Q: The target is a TY-Chap N-terminal domain-containing protein from Nocardia.

Target sequence: MTEWARLSTGLAAEMMRLGAGSVLRIGEDRAESPRFAQLRQLDDRIWAELVGDRWLSPAAGAGDDGARMLRAAGWQPPNADHADNWWIEWSWPLPSARYRELAAMIVDGLRDAFGIPDPSALSYVAWDEGDGNRPLELPALGLARQN

Starting minibinder: MTIKEALEKAIKIARKLLPKSKFEIIKKEQNGITVFYVFPEDSNDPYFLAYLYEDGEIEIYIDEVER

Co-folded model of the target and the binder:
């Protein structure tokens, strides 16, 4: 199992544990133009986003090739309603297979569309908006937690 | 059906599907629905899902495919 595959498996497991109000951001920690994914577990759906090129320097963006990959994978294109980010919004409840699918789409997007070379370049932050923004620990990710 | 009865049913199903594995069952309650996820110690596959709706109805789905 590759390091990217370990991240995908761990992300799926952590998403299944997240309660309503939970937010998770996975991204580059020290880049001037950081690439990231963000997801939010709600009562009735899960939102996932990948940063849109509008927010990135040209060198960091997915570009035309990355955009084609993201669309082919099933990501919806950036629009104003989703902060000009790529987005997926699926109804909850979800079977575990759908959580695994979403995790793979997130991780493949970071790896293939953005060209991030190694999960060690990534860190995470997570919190519960429904509980005073209480920080959450997600050890199955195998990533460092940001401040 | 109560949440306790649904959990007992989910455990029985998990034992039939995963007779040699250790597993954890995670309960998630949202939007009037209770869901049980199975985490086998040695794999995230197979997972299964049991819904308990507000009217006491239960549905069982079993994850079948690794991606």
């Amino acid at each position: 199992m590759t390091e990217w595959a370990r991240l995908s498996t761990g992300l799926a497991a952590e998403m299944m544990r997240l309660g309503a109000g939970s937010v998770l951001r996975i991204g580059e920690d020290r880049a001037e133009s950081p690439r990231f994914a963000q997801l939010r577990q709600l009562d009735d759906r899960i939102w996932a986003e990948l940063v849109g090129d509008r927010w990135l320097s040209p060198a960091a963006g997915a570009g035309d090739d990355g955009a084609r990959m993201l669309r082919a994978a099933g990501w919806q294109p950036p629009n104003a309603d989703h902060a000009d980010n790529w987005w997926i919004e699926w109804s909850w409840p979800l079977p575990s297979a759908r959580y695994r699918e979403l995790a793979a789409m997130i991780v493949d997007g970071l790896r293939d569309a953005f060209g991030i070379p190694d999960p060690s370049a990534l860190s995470y932050v997570a919190w519960d908006e429904g509980d005073g923004n209480r920080p959450l620990e997600l050890p199955a990710l195998g990533l460092a937690r940001q401040n | 059906m109560t949440i306790k009865e649904a959990l007992e049913k989910a455990i029985k199903i998990a034992r039939k599907l995963l007779p040699k594995s250790k597993f954890e069952i995670i309960k998630k309650e949202q939007n009037g629905i209770t869901v049980f996820y199975v985490f086998p110690e040695d794999s995230n596959d197979p997972y299964f899902l049991a819904y308990l709706y507000e009217d006491g109805e239960i549905e069982i789905y079993i994850d079948e495919v690794e991606r």

A: All structures and binding effects here come from computation rather than measurement.

Q: The first variant combines Y47F and D63K in the binder's loops. Y47 grazes target S96 and R100, while D63 hydrogen-bonds to target S96 and A97 and forms a salt bridge with R100. What happens?

A: The pair is predicted to be very harmful, and no reliable bound arrangement emerges. Lysine puts a positive charge beside target R100, so repulsion is a likely cause, though Y47F may contribute.

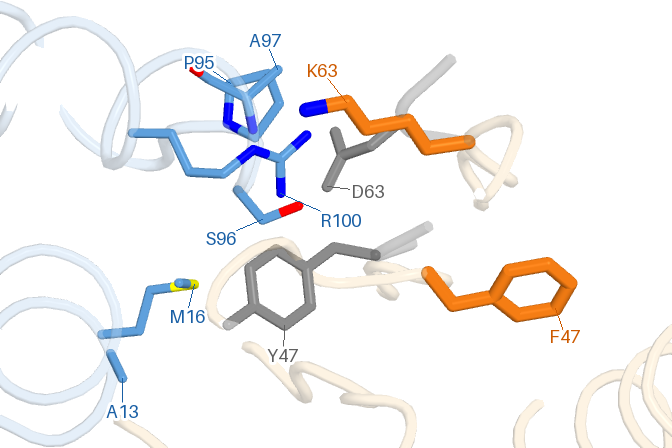
D63K and Y47F overlaid on the earlier pose near target S96, A97 and R100, with old side chains gray, new ones orange and target residues blue. These views use one predicted model apiece and draw its polar contacts as dashes; only those that persist from model to model count as bonds in the text.

Q: What about changing only that lightly engaged tyrosine, with Y47D?

A: This is predicted to be harmless but no improvement, so it is not kept. The aspartate only brushes target R100, probably too little for its charge to matter.

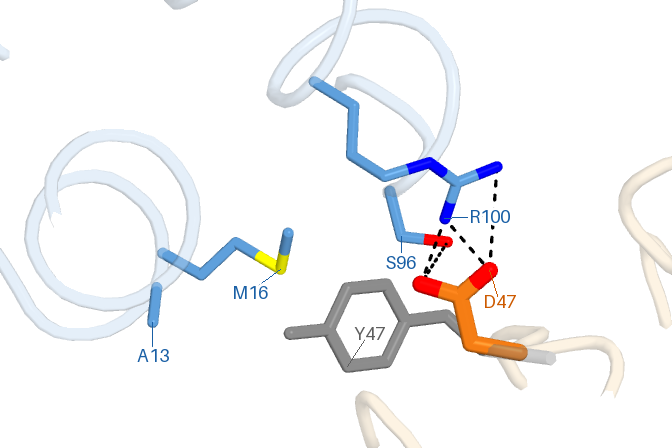
Y47D near target M16, S96 and R100.

Q: On the binder's first strand, E24 forms a salt bridge with target R17, and Q30 hydrogen-bonds to the target backbone at A20, L42 and D43. How do E24D and Q30H fare?

A: The variant is predicted to bind more weakly, and its placement is uncertain. Aspartate may be too short for the salt bridge, and histidine may fail to reproduce the bonds of glutamine's amide.

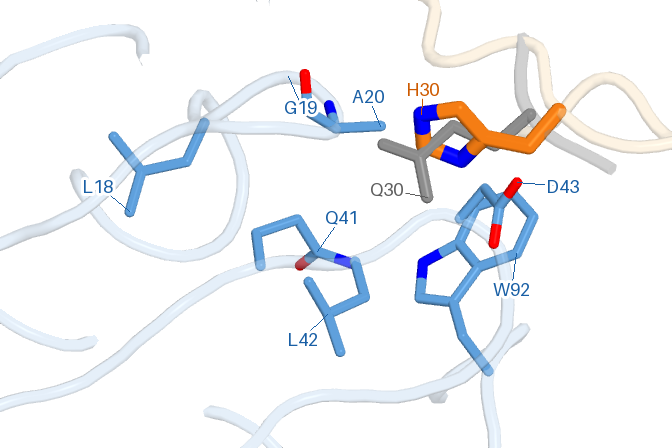
Q30H beside target A20, L42 and D43.

Q: Binder Y37, on the second strand, rests against target M16, S96 and Y99 and hydrogen-bonds to the L94 backbone. What if Y37W comes with Q30V, at the backbone-binding glutamine?

A: Together they are predicted to destabilize the complex greatly, leaving no trustworthy contacts to inspect. Valine's side chain cannot hydrogen-bond, and tryptophan is bulkier than tyrosine and lacks its hydroxyl. Either could be responsible.

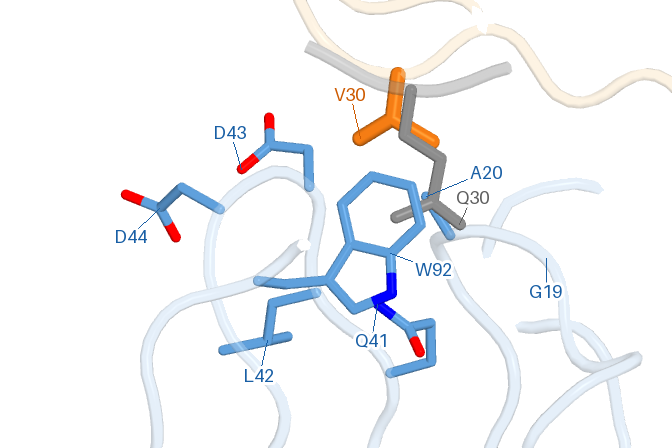
Q30V among target A20, L42, D43 and W92.

Q: Binder V35, also on the second strand, lies against target W92. How about V35D with D63L, which replaces the partner of target R100?

A: Binding is predicted to be much weaker, with no dependable pose. Plausibly, burying a charge against tryptophan is costly, and leucine cannot supply the polar bonds of D63.

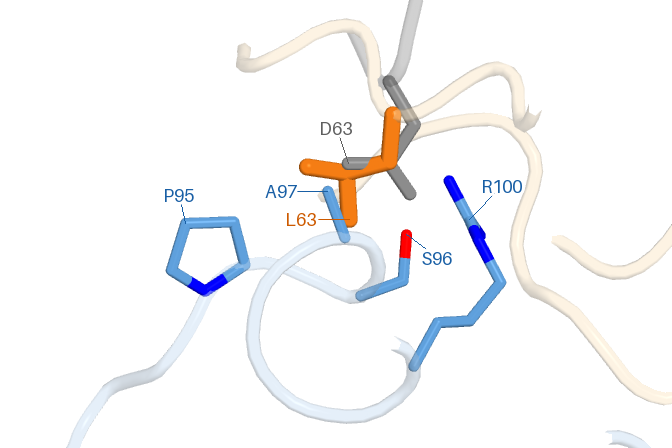
D63L overlaid on the earlier pose near target S96, A97 and R100.

Q: Q30E changes the amide that grips the target backbone, and Y51I changes a third-strand residue with no steady contact. What do they do together?

A: They are predicted to be harmful, and the binder's position is unresolved. Glutamate has glutamine's shape but cannot donate hydrogen bonds, and target D43 may repel it. The share due to Y51I is unknown.

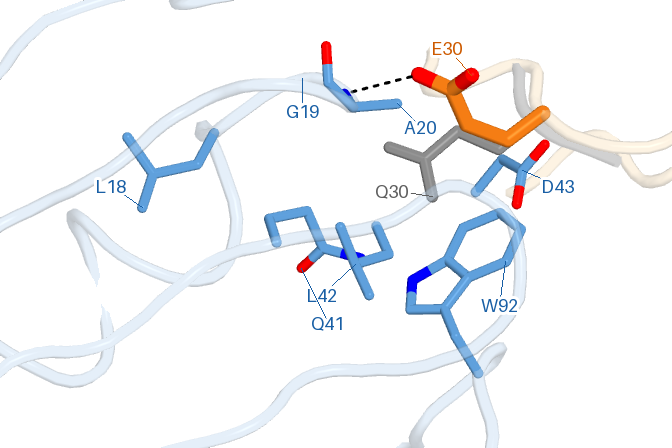
Q30E near target A20, L42 and D43.

Q: Binder L49, on the third strand, also has no steady contact. What does L49T do?

A: It is predicted to stabilize the complex and becomes the best design so far. T49 sits against target P95 and hydrogen-bonds to both the side chain and backbone of S96. Binder Y37 and Y51 also gain contact with P95, and binder K28 with target M16. A small hydroxyl-bearing residue seems to suit this polar spot better than leucine.

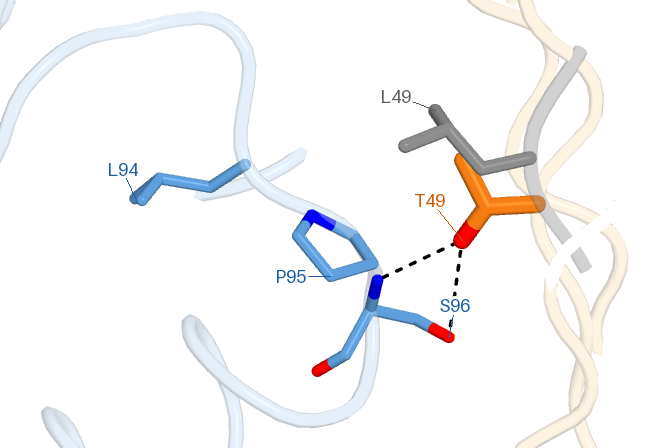
L49T beside target L94, P95 and S96.

Q: With T49 in place, what about I33F, where the second-strand isoleucine touches target W92 and P93?

A: The swap is predicted to be neutral and is not carried forward. Phenylalanine touches the same residues, and binder N31 gains contacts with target D43, D44 and W92. Extra contacts apparently need not add stability.

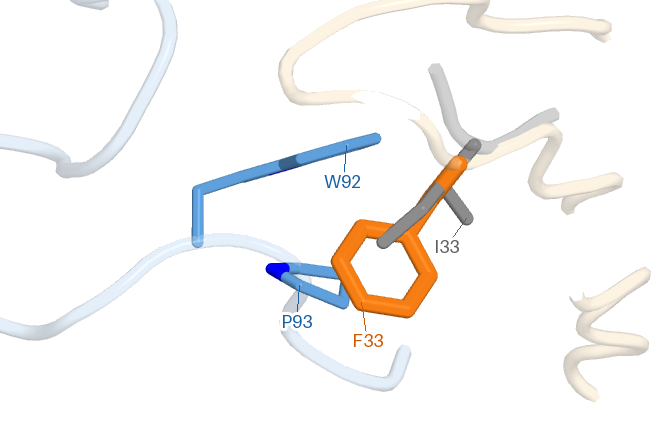
I33F next to target W92 and P93.

Q: Binder Y37 now touches target P95 as well as M16, S96 and Y99, and binder D63 still pairs with target R100. What follows from Y37V plus D63Y?

A: This variant is predicted to bind far more weakly and cannot be placed with confidence. Valine probably leaves the ring's space unfilled, while tyrosine at 63 gives up the negative charge.

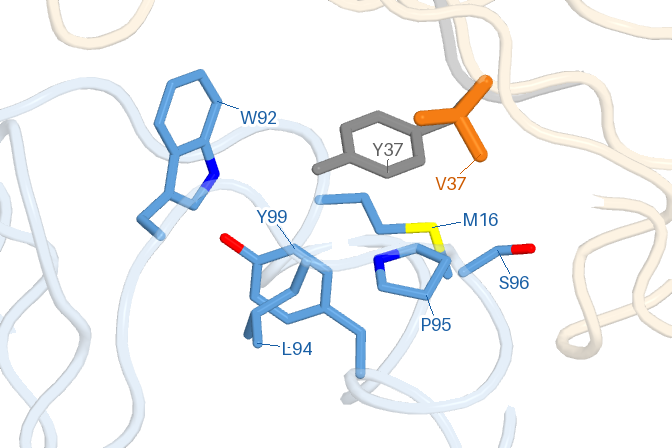
Y37V overlaid on the earlier pose among target M16, P95 and Y99.

Q: And Y37W alone, in that same niche?

A: It is predicted to be very harmful even by itself. No clear pose emerges, but the larger ring may not fit, and the hydroxyl available to bond with target L94 is gone.

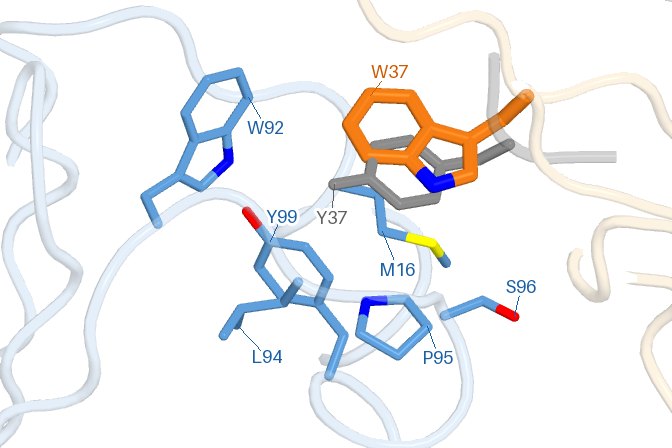
Y37W among target M16, L94 and Y99.

Q: Binder I26, on the first strand, touches target R17, and F39, on the second, touches target A13 and M16. What about I26V with F39I?

A: The variant is predicted to bind much more tightly and becomes the best design so far. Both smaller residues keep their partners, while binder S43 now reaches target T9 and binder Y47 reaches M16. Less bulk may let the binder settle closer to this target helix, though neither swap can be credited alone.

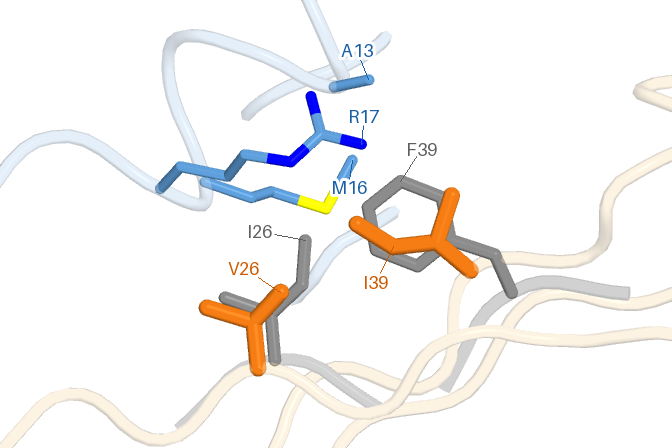
F39I and I26V beside target A13, M16 and R17.

Q: In that design's loops, S43 touches target T9 and V65 has no steady partner. How do S43P and V65P fare?

A: They are predicted to destabilize the complex. P43 touches target M1 and T9, P65 touches target R100, and the packing of binder D63 shifts from target S96 to R100. These contacts do not clearly explain the loss, although prolines may strain the loops.

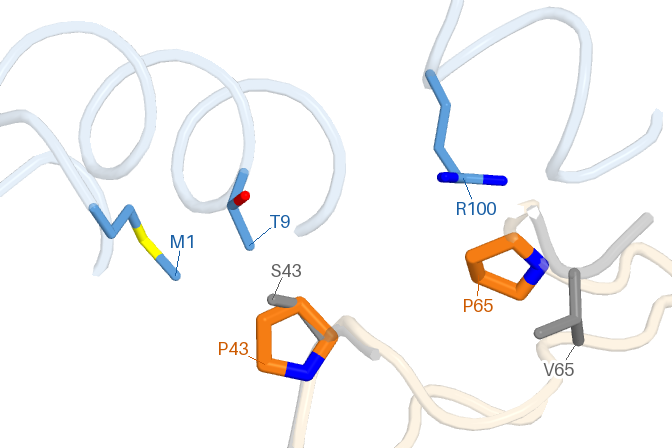
S43P and V65P with target M1, T9 and R100.

Q: Binder Y47 now lies against target M16, S96 and R100. What if Y47E accompanies Q30N, which shortens the amide's reach toward target A20, L42 and D43?

A: The combination is predicted to be very harmful. N30 keeps the backbone bond to A20 but loses those to L42 and D43. E47 gains a salt bridge with R100 and a hydrogen bond to S96, but leaves M16. Binder T49 loses its bond to the S96 side chain, and contacts with target T9 and A13 disappear. The new charge pair seemingly cannot repay these losses.

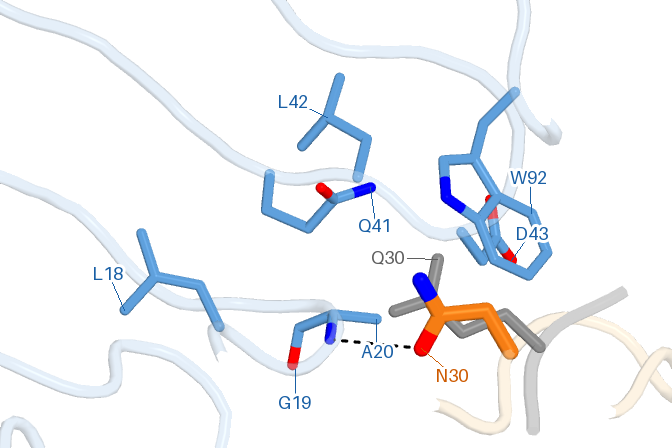
Q30N near target A20, L42 and D43.

Q: What about E24L with Y37F, at the binder residues that bond to target R17 and the L94 backbone?

A: Much weaker binding is predicted. L24 hardly reaches R17, and F37 keeps the ring's packing but loses the hydrogen bond. Binder K28 also loses its bond to the target M16 backbone, and contacts with target T9 and A13 lapse. The missing polar bonds probably matter, but the two swaps cannot be separated.

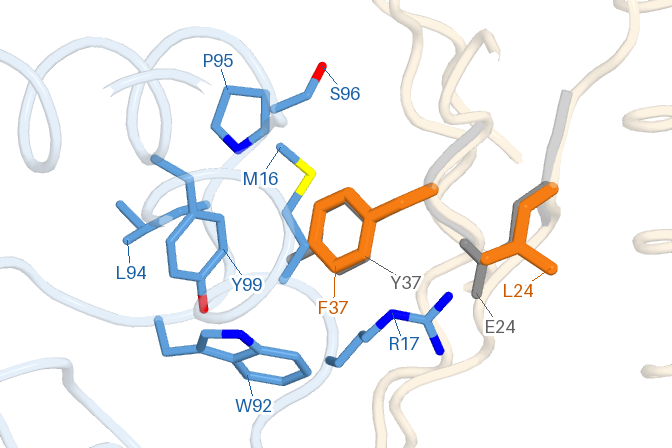
Y37F and E24L with target M16, R17, L94 and Y99.

Q: Binder D63 engages target S96, A97 and R100. What does D63N do by itself?

A: It is predicted to destabilize the complex severely. Asparagine still hydrogen-bonds to S96 and touches A97, but loses the R100 salt bridge and the A97 backbone bond. Binder S43 also leaves target T9. Since the two side chains are nearly the same size, the charged carboxylate is probably what counts.

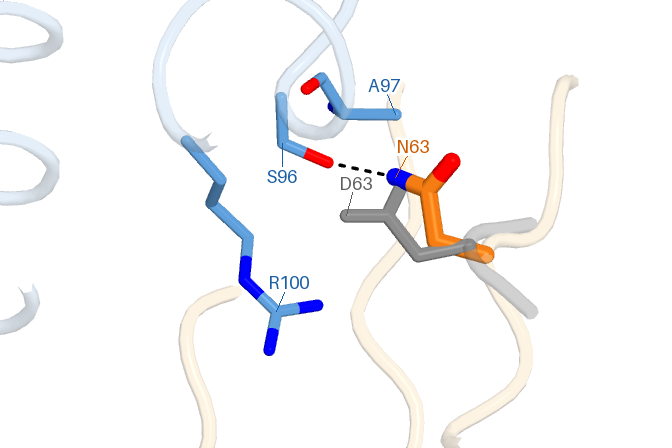
D63N beside target S96, A97 and R100.

Q: Binder Q30 bonds to the target backbone at A20, L42 and D43, and binder T49 to target S96. What comes of Q30A with T49D?

A: The pair is predicted to be harmful. D49 keeps the S96 bonds, whereas A30 merely touches target D43 and W92. Binder Y37 gains a hydrogen bond to W92, but it and Y51 lose contact with target P95. Losing glutamine's backbone bonds is a plausible cause, though T49D may contribute.

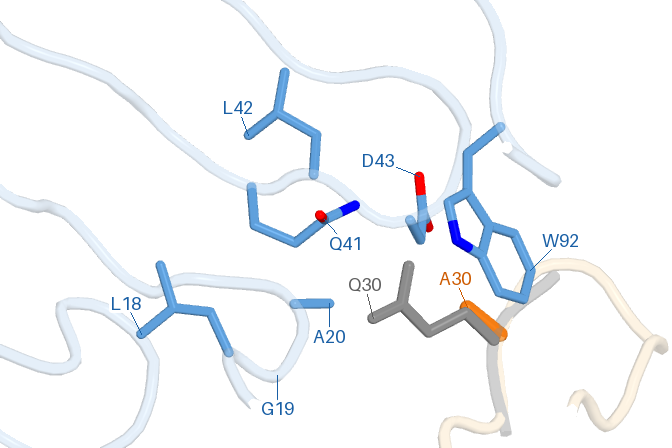
Q30A near target A20, L42, D43 and W92.

Q: Which design is best overall?

A: The one carrying L49T, I26V and F39I. It is predicted to bind far more tightly than the start, with a confidently modelled interface.

Final sequence: MTIKEALEKAIKIARKLLPKSKFEIVKKEQNGITVFYVIPEDSNDPYFTAYLYEDGEIEIYIDEVER

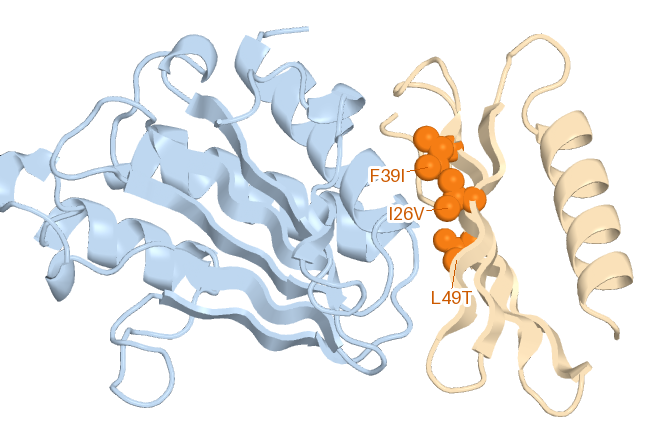
The final complex, with the target pale blue, the binder pale orange and side chains that differ from the start as orange spheres.

Q: So what does this target want from a binder?

A: The predictions favor a sheet with well-placed polar anchors. On the binder, these are aspartate at 63 for target S96, A97 and R100, tyrosine at 37 for the niche formed by target M16, L94 and Y99, and threonine at 49 for target P95 and S96. Glutamine at 30, gripping the target backbone, and glutamate at 24, facing target R17, also look valuable, though each changes only alongside another swap. Binder K28, never varied, bonds to target Q41, Y99 and the backbone of M15, M16 and L18.

Around these anchors, the predictions favor modest hydrophobic side chains: binder V26 and I39 against target A13, M16 and R17, and binder I33 and V35 against target P93 and W92. Binder tyrosines 47, 51 and 61 add further packing.

They argue most directly against removing the charge at 63 or putting tryptophan at 37. Paired swaps also caution against other replacements at 37, any tested replacement at 30, a charge at 35, and prolines at 43 and 65.